Student: The target is a Rieske domain-containing protein from candidate-phyla bacteria: MPWIKVAKTADIPDGEIHTISVEGKKMAVAHIGSEFFAIDDICTHAQCSLGEGSLVGQEVECPCHGSRFDVKSGSVRFLPATVPVKTYSLKVEGEDILVEI

The starting binder is a nanobody: EVQLVESGGGLVQPGGSLTLSCAASGFTFSDYIMAWYRQAPGKKRELVAGIMPDGTTYYDDSVKGRFTISRDNAKNSVYLQMNSLRAEDTAVYYCARHNPYDPDGDETVWGQGTLVTVSS

Predicted complex (target, then binder):
């Protein structure tokens, strides 16, 4: 599986989550302390953008109806979403964030 | 075998109350999101209320202040107390179990439904 550069580490400040488009896919990439996590950008409840939501700790809150997801596992942390979001394998090499698609 | 069995539906007048119950079996009840959905004729099934494994509750705006969801993990049961019922609450009500870690939602289990009719 190829690793694709999706952003530089400096593009996503600590405590933020940003929408990133790569190869026709939208991802939300979260920066938490020394780690980064990548999930699908599309909330499973009503298809709102998670990268436009709020990141609190390890959870993103969808901006539309307040569903929350764990950005590491994709698991549902609060309704109305009932299906986890897809996660992507991610690694940092130097200043580059790479995701395995 | 995983099963969800709803009960408590019936005919009630506007302003009345009903308690729906859902008895669950065949799984570790306390690990799952439990929810009530409803489906009126010609409408999509919609989420009414849910309760997370940690007890945190969610309500659709149309039922806030009127409906209360609760769970009893010792009895493997989830309840929906419905107060101040209106004609628009008429629907078949379904109990559902969601696995918060299920990546495609394939583990969702539905009950058979219980009819609530609110009519003068």
């Amino acid at each position: 599986m190829p690793w694709i550069k999706v952003a530089k580490t400096a593009d996503i400040p600590d405590g933020e989550i940003h929408t990133i488009s790569v190869e026709g896919k939208k991802m939300a990439v979260a920066h938490i302390g020394s780690e980064f996590f990548a999930i699908d950008d599309i909330c499973t409840h009503a298809q709102c953008s998670l990268g436009e939501g709020s990141l609190v700790g390890q959870e993103v809150e969808c901006p539309c109806h307040g569903s929350r997801f764990d950005v590491k596992s994709g698991s549902v942390r609060f309704l109305p979403a009932t299906v986890p979001v897809k996660t992507y394998s991610l690694k940092v090499e130097g200043e580059d964030i790479l995701v395995e698609i | 075998e995983v099963q969800l069995v709803e009960s408590g539906g019936g005919l009630v007048q506007p302003g009345g109350s009903l308690t729906l119950s859902c008895a669950a079996s065949g799984f570790t009840f306390s690990d799952y999101i439990m929810a009530w959905y409803r489906q009126a004729p010609g409408k999509k099934r919609e989420l009414v209320a849910g309760i997370m494994p940690d007890g945190t509750t969610y309500y659709d705006d149309s039922v806030k202040g009127r409906f209360t969801i609760s769970r009893d993990n010792a009895k493997n049961s989830v309840y929906l107390q419905m107060n101040s019922l209106r004609a628009e609450d008429t629907a078949v009500y379904y109990c559902a179990r969601h696995n918060p870690y299920d990546p495609d939602g394939d583990e969702t289990v539905w009950g058979q439904g219980t009819l609530v009719t609110v009519s003068s």

Where do they meet?

Tutor: Mainly along the target loop from Ser75 to Pro84, numbering each chain sequentially rather than by an antibody scheme. In the binder's CDR2, Met52 lies across target Val76, Arg77, Phe78 and Leu79, Thr56 meets target Phe78, and Tyr58 covers target Leu79 and Pro80. CDR1's Ile33 touches target Val76 and Leu79, and framework Leu47 meets target Pro80. In CDR3, His98 rests on target Thr82, Tyr101 on target Ser75, and Pro100 on target Val76, with which it also shares a backbone hydrogen bond. All structures and binding effects here are computed estimates, untested by experiment.

Student: Call the best binder so far the template. True or false: the Asp102Ser mutant is predicted to outperform it.

Tutor: True, and it becomes the template. Asp102, in CDR3, grazes target Val83 and Pro84, while serine grazes only Pro84. A small, neutral, polar group may suit this nonpolar edge better than a charge.

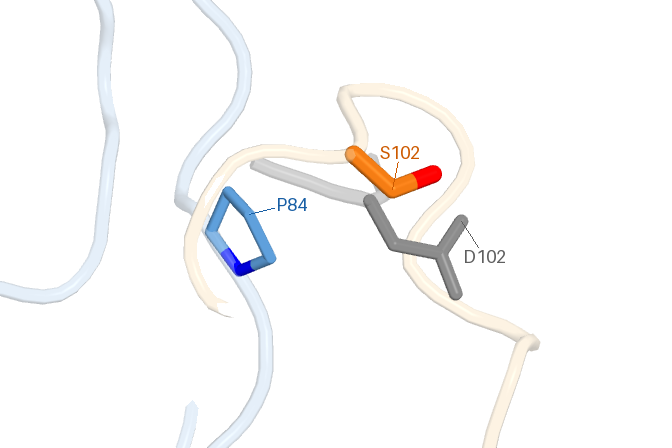
Asp102Ser beside target Pro84, with the old side chain gray, the new one orange and target residues blue. Only one of the repeated predictions is pictured each time, with dashes for its possible hydrogen bonds; the text goes by what most predictions agree on, which may be fewer bonds.

Student: Is Gly50Met expected to bind less well than the template?

Tutor: Yes, far less well. Gly50, in CDR2, lightly touches target Leu79, and the mutant has no reliable pose. There is probably too little room for a large side chain.

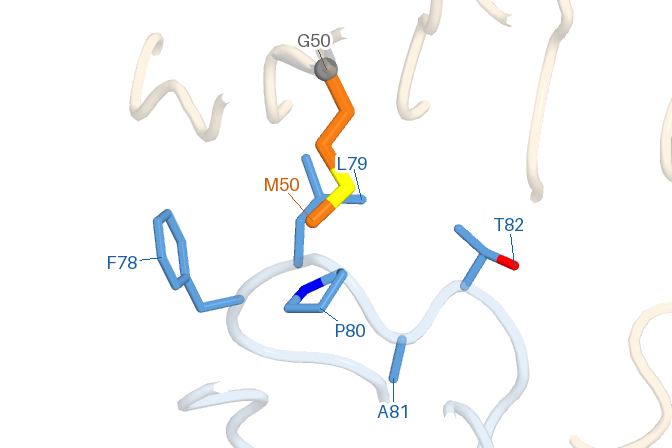
Gly50Met laid onto the template's pose, with target Phe78 through Thr82.

Student: How would His98Thr/Ser102Met change the interaction?

Tutor: It is predicted to weaken it greatly. The template sets His98 against target Thr82 and Ser102 near target Pro84, but the mutant cannot be placed confidently. Threonine may be too short or methionine too bulky; their effects are inseparable here.

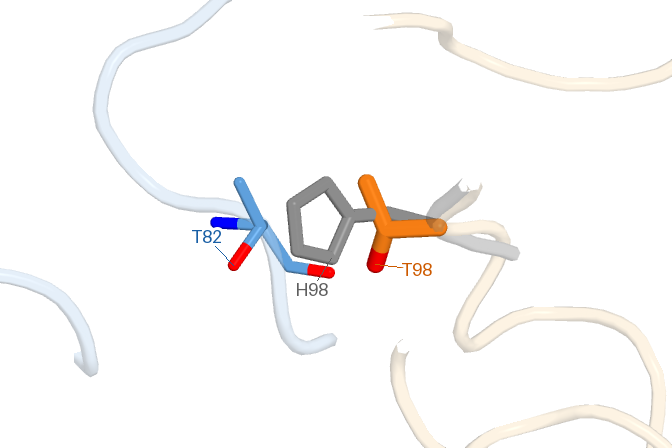
His98Thr laid onto the template's pose, beside target Thr82.

Student: Is Ile33Val/Ile51Gln expected to keep, gain or lose binding?

Tutor: It is expected to lose a great deal. Ile33 sits against target Val76 and Leu79, and CDR2's Ile51 brushes that leucine; the mutant's placement is uncertain. Shortening one hydrophobic side chain and making another polar could thin the packing or unsettle CDR2.

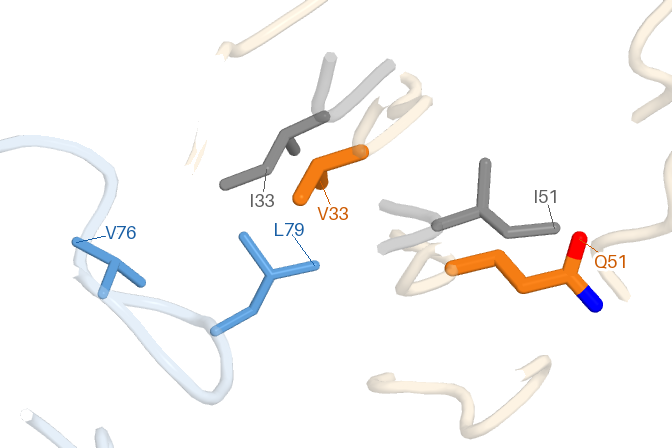
Ile33Val/Ile51Gln with target Val76 and Leu79.

Student: Summarise the binding consequence of Thr56Ser/Tyr58Lys.

Tutor: Sharply reduced binding is predicted. Thr56 and Tyr58 cover target Phe78, Leu79 and Pro80, and no dependable pose emerges without them. Losing a methyl group and trading a ring for a charged chain plausibly makes a poor match for this hydrophobic stretch.

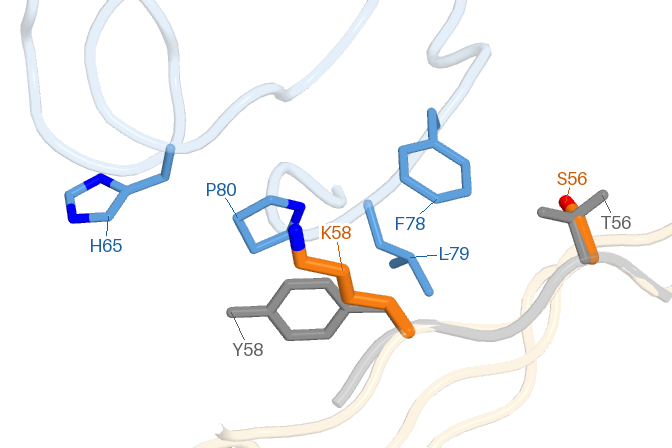
Thr56Ser/Tyr58Lys with target His65, Phe78, Leu79 and Pro80.

Student: True or false: Tyr101His/Ser102Pro would outperform the template.

Tutor: False, it is predicted to underperform. The binder sits differently: position 101 loses target Ser75 and finds no steady partner, while position 102 moves from target Pro84 to His65. The smaller ring or proline's backbone constraint may reshape CDR3.

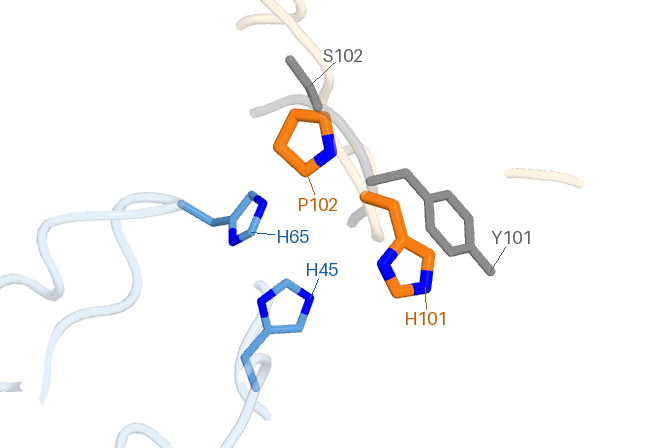
Tyr101His/Ser102Pro with target His45 and His65, the old binder laid onto the new pose.

Student: Does Asp104Ser/Gly105Pro bind less well than the template?

Tutor: Yes, less well in the prediction. CDR3 position 104 has no steady contact before or after. Gly105 skims target Val83 and Pro84, whereas Pro105 meets target Gly66 in a different pose. Which mutation drives the change is unclear.

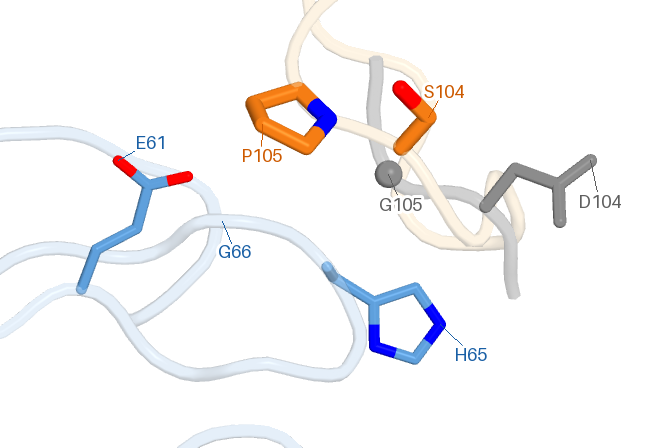
Asp104Ser/Gly105Pro with target Glu61, His65 and Gly66, the old binder laid onto the new pose.

Student: How would Ile51Phe/Thr56Asn change the interaction?

Tutor: It is predicted to strengthen it, so both mutations join the template. Position 51 still only brushes target Leu79, and Asn56 lies against target Phe78 as threonine does. These unchanged contacts do not explain the gain, and neither mutation can take sole credit.

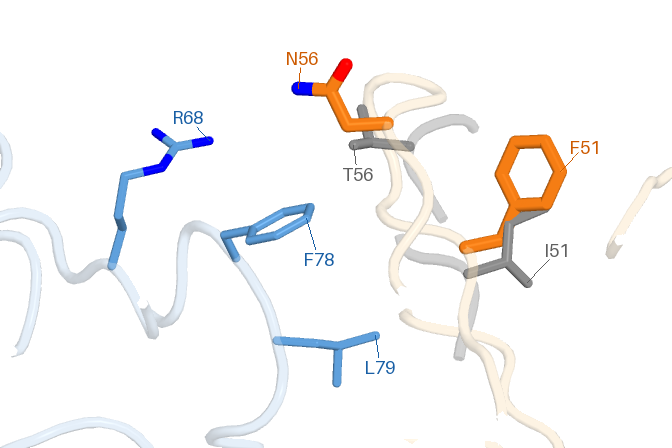
Ile51Phe/Thr56Asn with target Arg68, Phe78 and Leu79.

Student: Should Phe51Leu/Pro100Leu keep, gain or lose binding?

Tutor: A large loss is expected. Leu51 keeps the light touch on target Leu79. Leu100 still meets target Val76, but the backbone hydrogen bond disappears. Proline's ring may help align the backbone for that bond, though the change at 51 could also contribute.

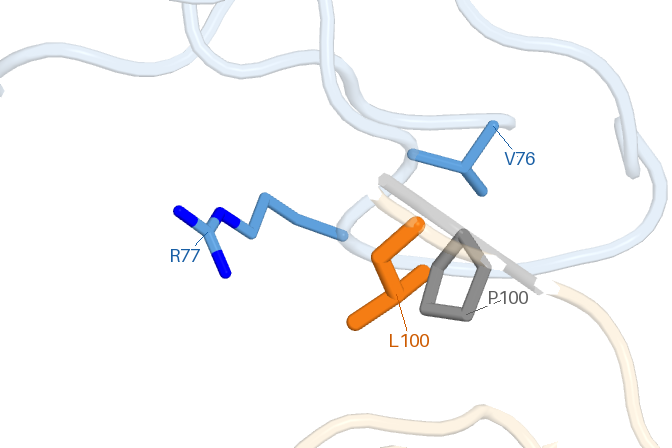
Pro100Leu with target Val76 and Arg77.

Student: Summarise what Phe51Val/Ser102Glu does to binding.

Tutor: Predicted binding is reduced. The positions keep their faint contacts with target Leu79 and Pro84, respectively, so contacts reveal little. The result fits the earlier hint that negative charge is unwelcome at 102, but losing the ring at 51 may matter too.

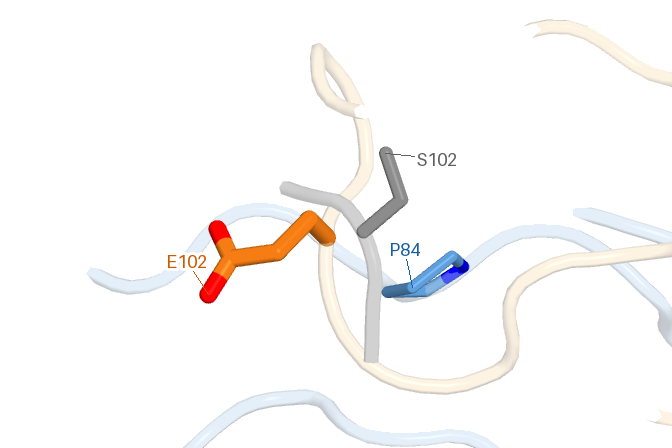
Ser102Glu beside target Pro84.

Student: True or false: Asp54Ser would outperform the template.

Tutor: False, it is expected to underperform. Neither residue at this CDR2 position holds a steady target contact. Target Arg77 is nearby, so a longer-range charge attraction may be lost, but that is an inference.

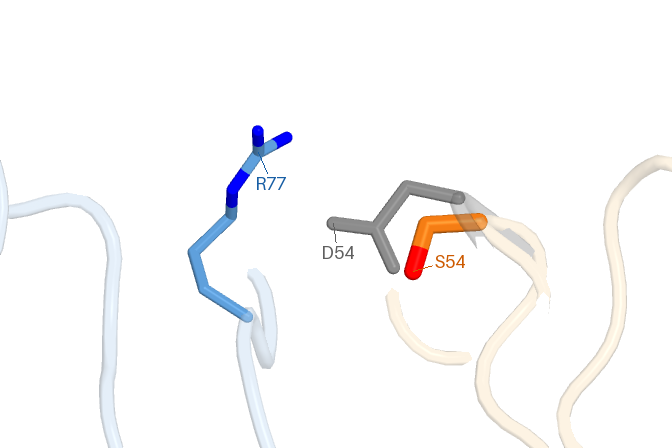
Asp54Ser with target Arg77.

Student: Does Asn99Pro bind less well than the template?

Tutor: Yes, far less well, as modelled. Asn99, in CDR3, only grazes target Thr82 and Pro84, and proline has no steady contact. Yet the pose shifts: Met52 loses target Arg77, and Pro100 loses both its packing and its hydrogen bond with target Val76. Consecutive prolines probably distort the loop, spreading the damage beyond the mutated residue.

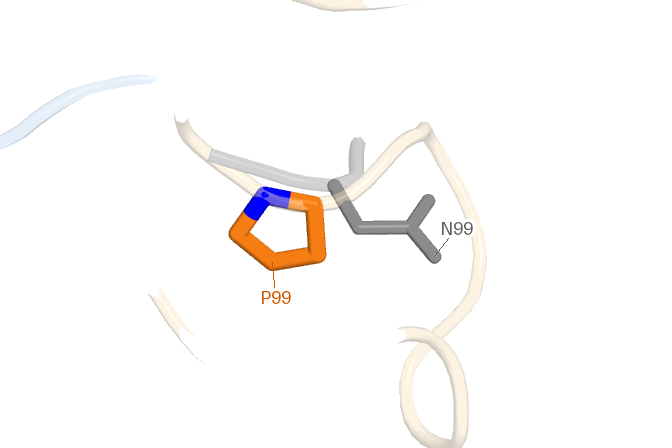
Asn99Pro, the old binder laid onto the new pose, with no target residue close enough to draw.

Student: How would Met34Leu/Gly105Pro change the interaction?

Tutor: It is predicted to strengthen it, and both mutations enter the template. CDR1 position 34 has no steady target contact either way, and position 105 gives up a faint touch on target Val83. Contacts do not account for the gain; internal packing or loop stiffness might. Gly105Pro also appears in the unfavorable pair with Asp104Ser, so the accompanying mutation or the template seems to matter.

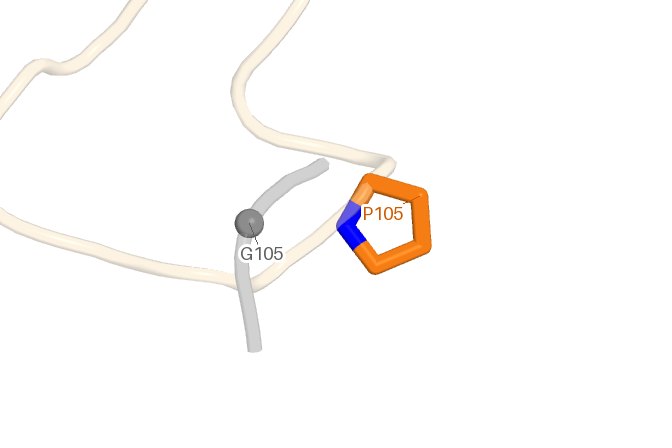
Gly105Pro, the old binder laid onto the new pose, with no target residue close enough to draw.

Student: Is Met52Leu/Tyr58His expected to keep, gain or lose binding?

Tutor: It is expected to lose heavily. Leu52 retains target Arg77 through Leu79 but misses Val76. Tyr58 now spans target Phe78 through Pro80, whereas His58 holds only Leu79. Binder Asn56 also loses target Phe78. Methionine's reach and tyrosine's broad ring seem better suited to covering this surface.

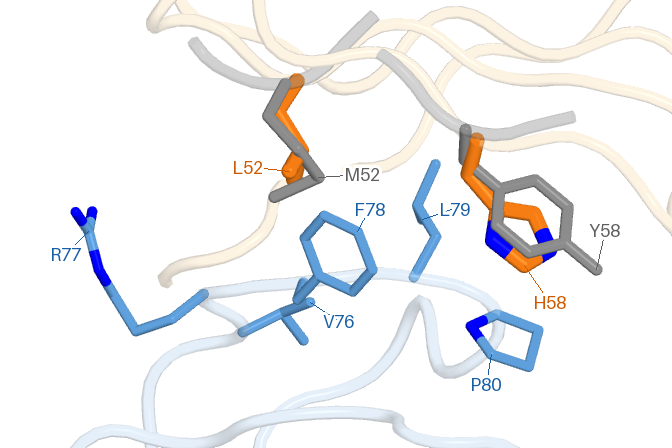
Met52Leu/Tyr58His with target Val76 through Pro80.

Student: Summarise the binding consequence of Phe51Arg/Pro100Val.

Tutor: Reduced binding is predicted. Arg51 still skims target Leu79, and Val100 keeps both the packing and the hydrogen bond with target Val76, so the contacts leave the loss unexplained. The surviving bond may be why it is milder than with Phe51Leu/Pro100Leu.

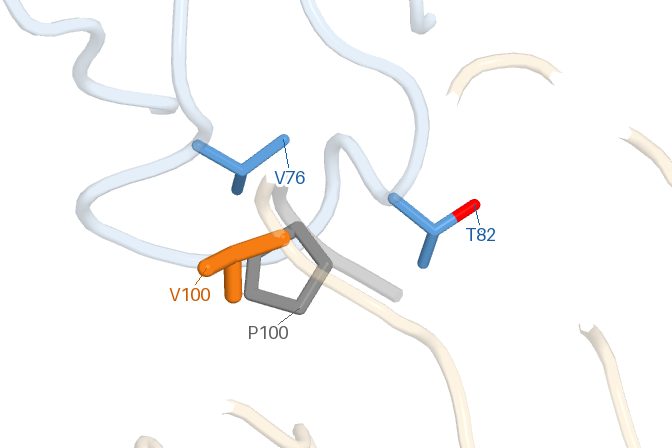
Pro100Val with target Val76 and Thr82.

Student: True or false: Thr57Ile/Pro100Tyr would outperform the template.

Tutor: False, it is predicted to fall far behind. In the template, CDR2's Thr57 just reaches target Phe78 and Pro100 fits against target Val76. The mutant has no trustworthy pose. Tyrosine may be too large there, though isoleucine could share the blame.

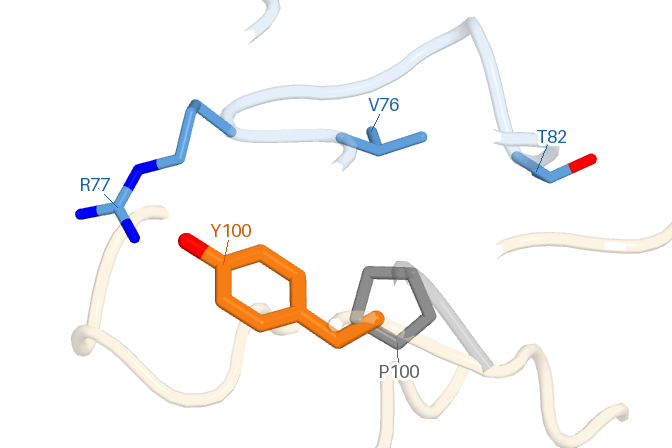
Pro100Tyr laid onto the template's pose, with target Val76, Arg77 and Thr82.

Student: Does Gly50Ile/Phe51Leu bind less well than the template?

Tutor: Yes, predicted binding is much poorer. Both original residues lightly touch target Leu79, and the mutant cannot be positioned reliably. As with Gly50Met, crowding is plausible, although Phe51Leu also occurs in another heavily weakened pair.

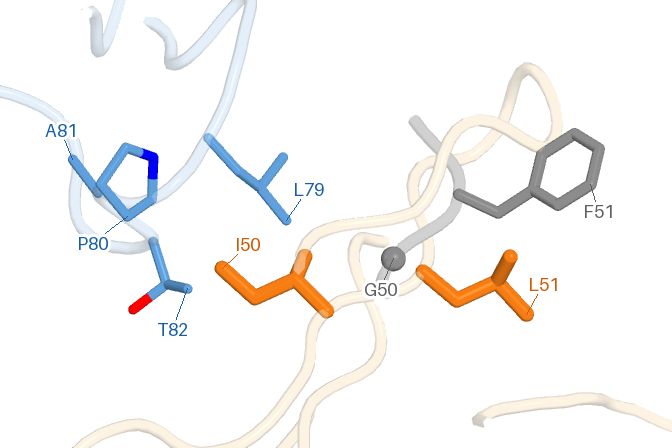
Gly50Ile/Phe51Leu with target Leu79 through Thr82.

Student: How would Asp54Arg/Pro100Asn change the interaction?

Tutor: It is expected to weaken it severely. In this template Asp54 brushes target Arg77 and Pro100 holds target Val76, while the mutant's pose is unresolved. Arginine could repel target Arg77, and asparagine lacks proline's rigid, nonpolar ring.

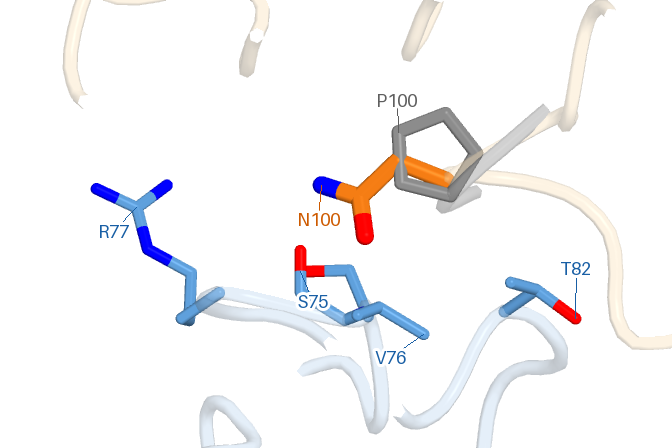
Pro100Asn laid onto the template's pose, with target Ser75, Val76, Arg77 and Thr82.

Student: Which design ranks highest overall?

Tutor: The Met34Leu/Ile51Phe/Thr56Asn/Asp102Ser/Gly105Pro mutant, which has a confidently modelled interface and is predicted to bind far better than the start: EVQLVESGGGLVQPGGSLTLSCAASGFTFSDYILAWYRQAPGKKRELVAGFMPDGNTYYDDSVKGRFTISRDNAKNSVYLQMNSLRAEDTAVYYCARHNPYSPDPDETVWGQGTLVTVSS

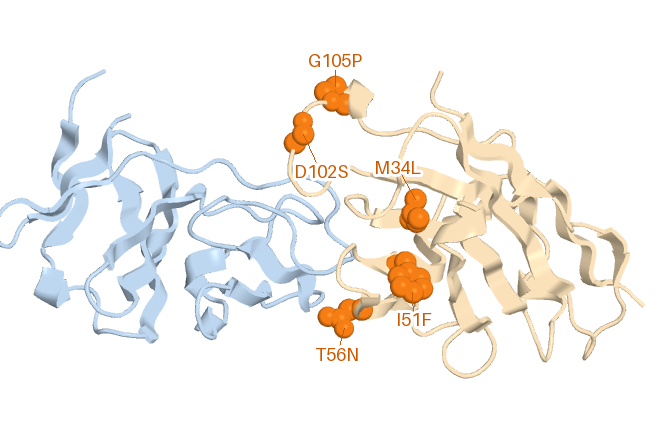
The whole final complex, with the target pale blue, the binder pale orange and side chains that differ from the start as orange spheres.

Student: What does this target want from a binder?

Tutor: The predictions favor close, largely hydrophobic coverage of target Val76 through Pro80, carried by the binder's long Met52 and aromatic Tyr58, with aliphatic Ile33 and Leu47 alongside. In CDR3 they favor compact Pro100, hydrogen-bonded through its backbone to target Val76, and the rings of His98 and Tyr101 against target Thr82 and Ser75. Much of this evidence comes from paired mutations, so individual preferences remain tentative.

Around that core, they favor glycine at binder position 50, aspartate at 54 and small, neutral serine at 102, plus the pairs Phe51/Asn56 and Leu34/Pro105. They argue against bulk at 50, proline at 99, negative charge at 102, and replacements that shrink the coverage by 52 and 58 or disturb the backbone bond at 100.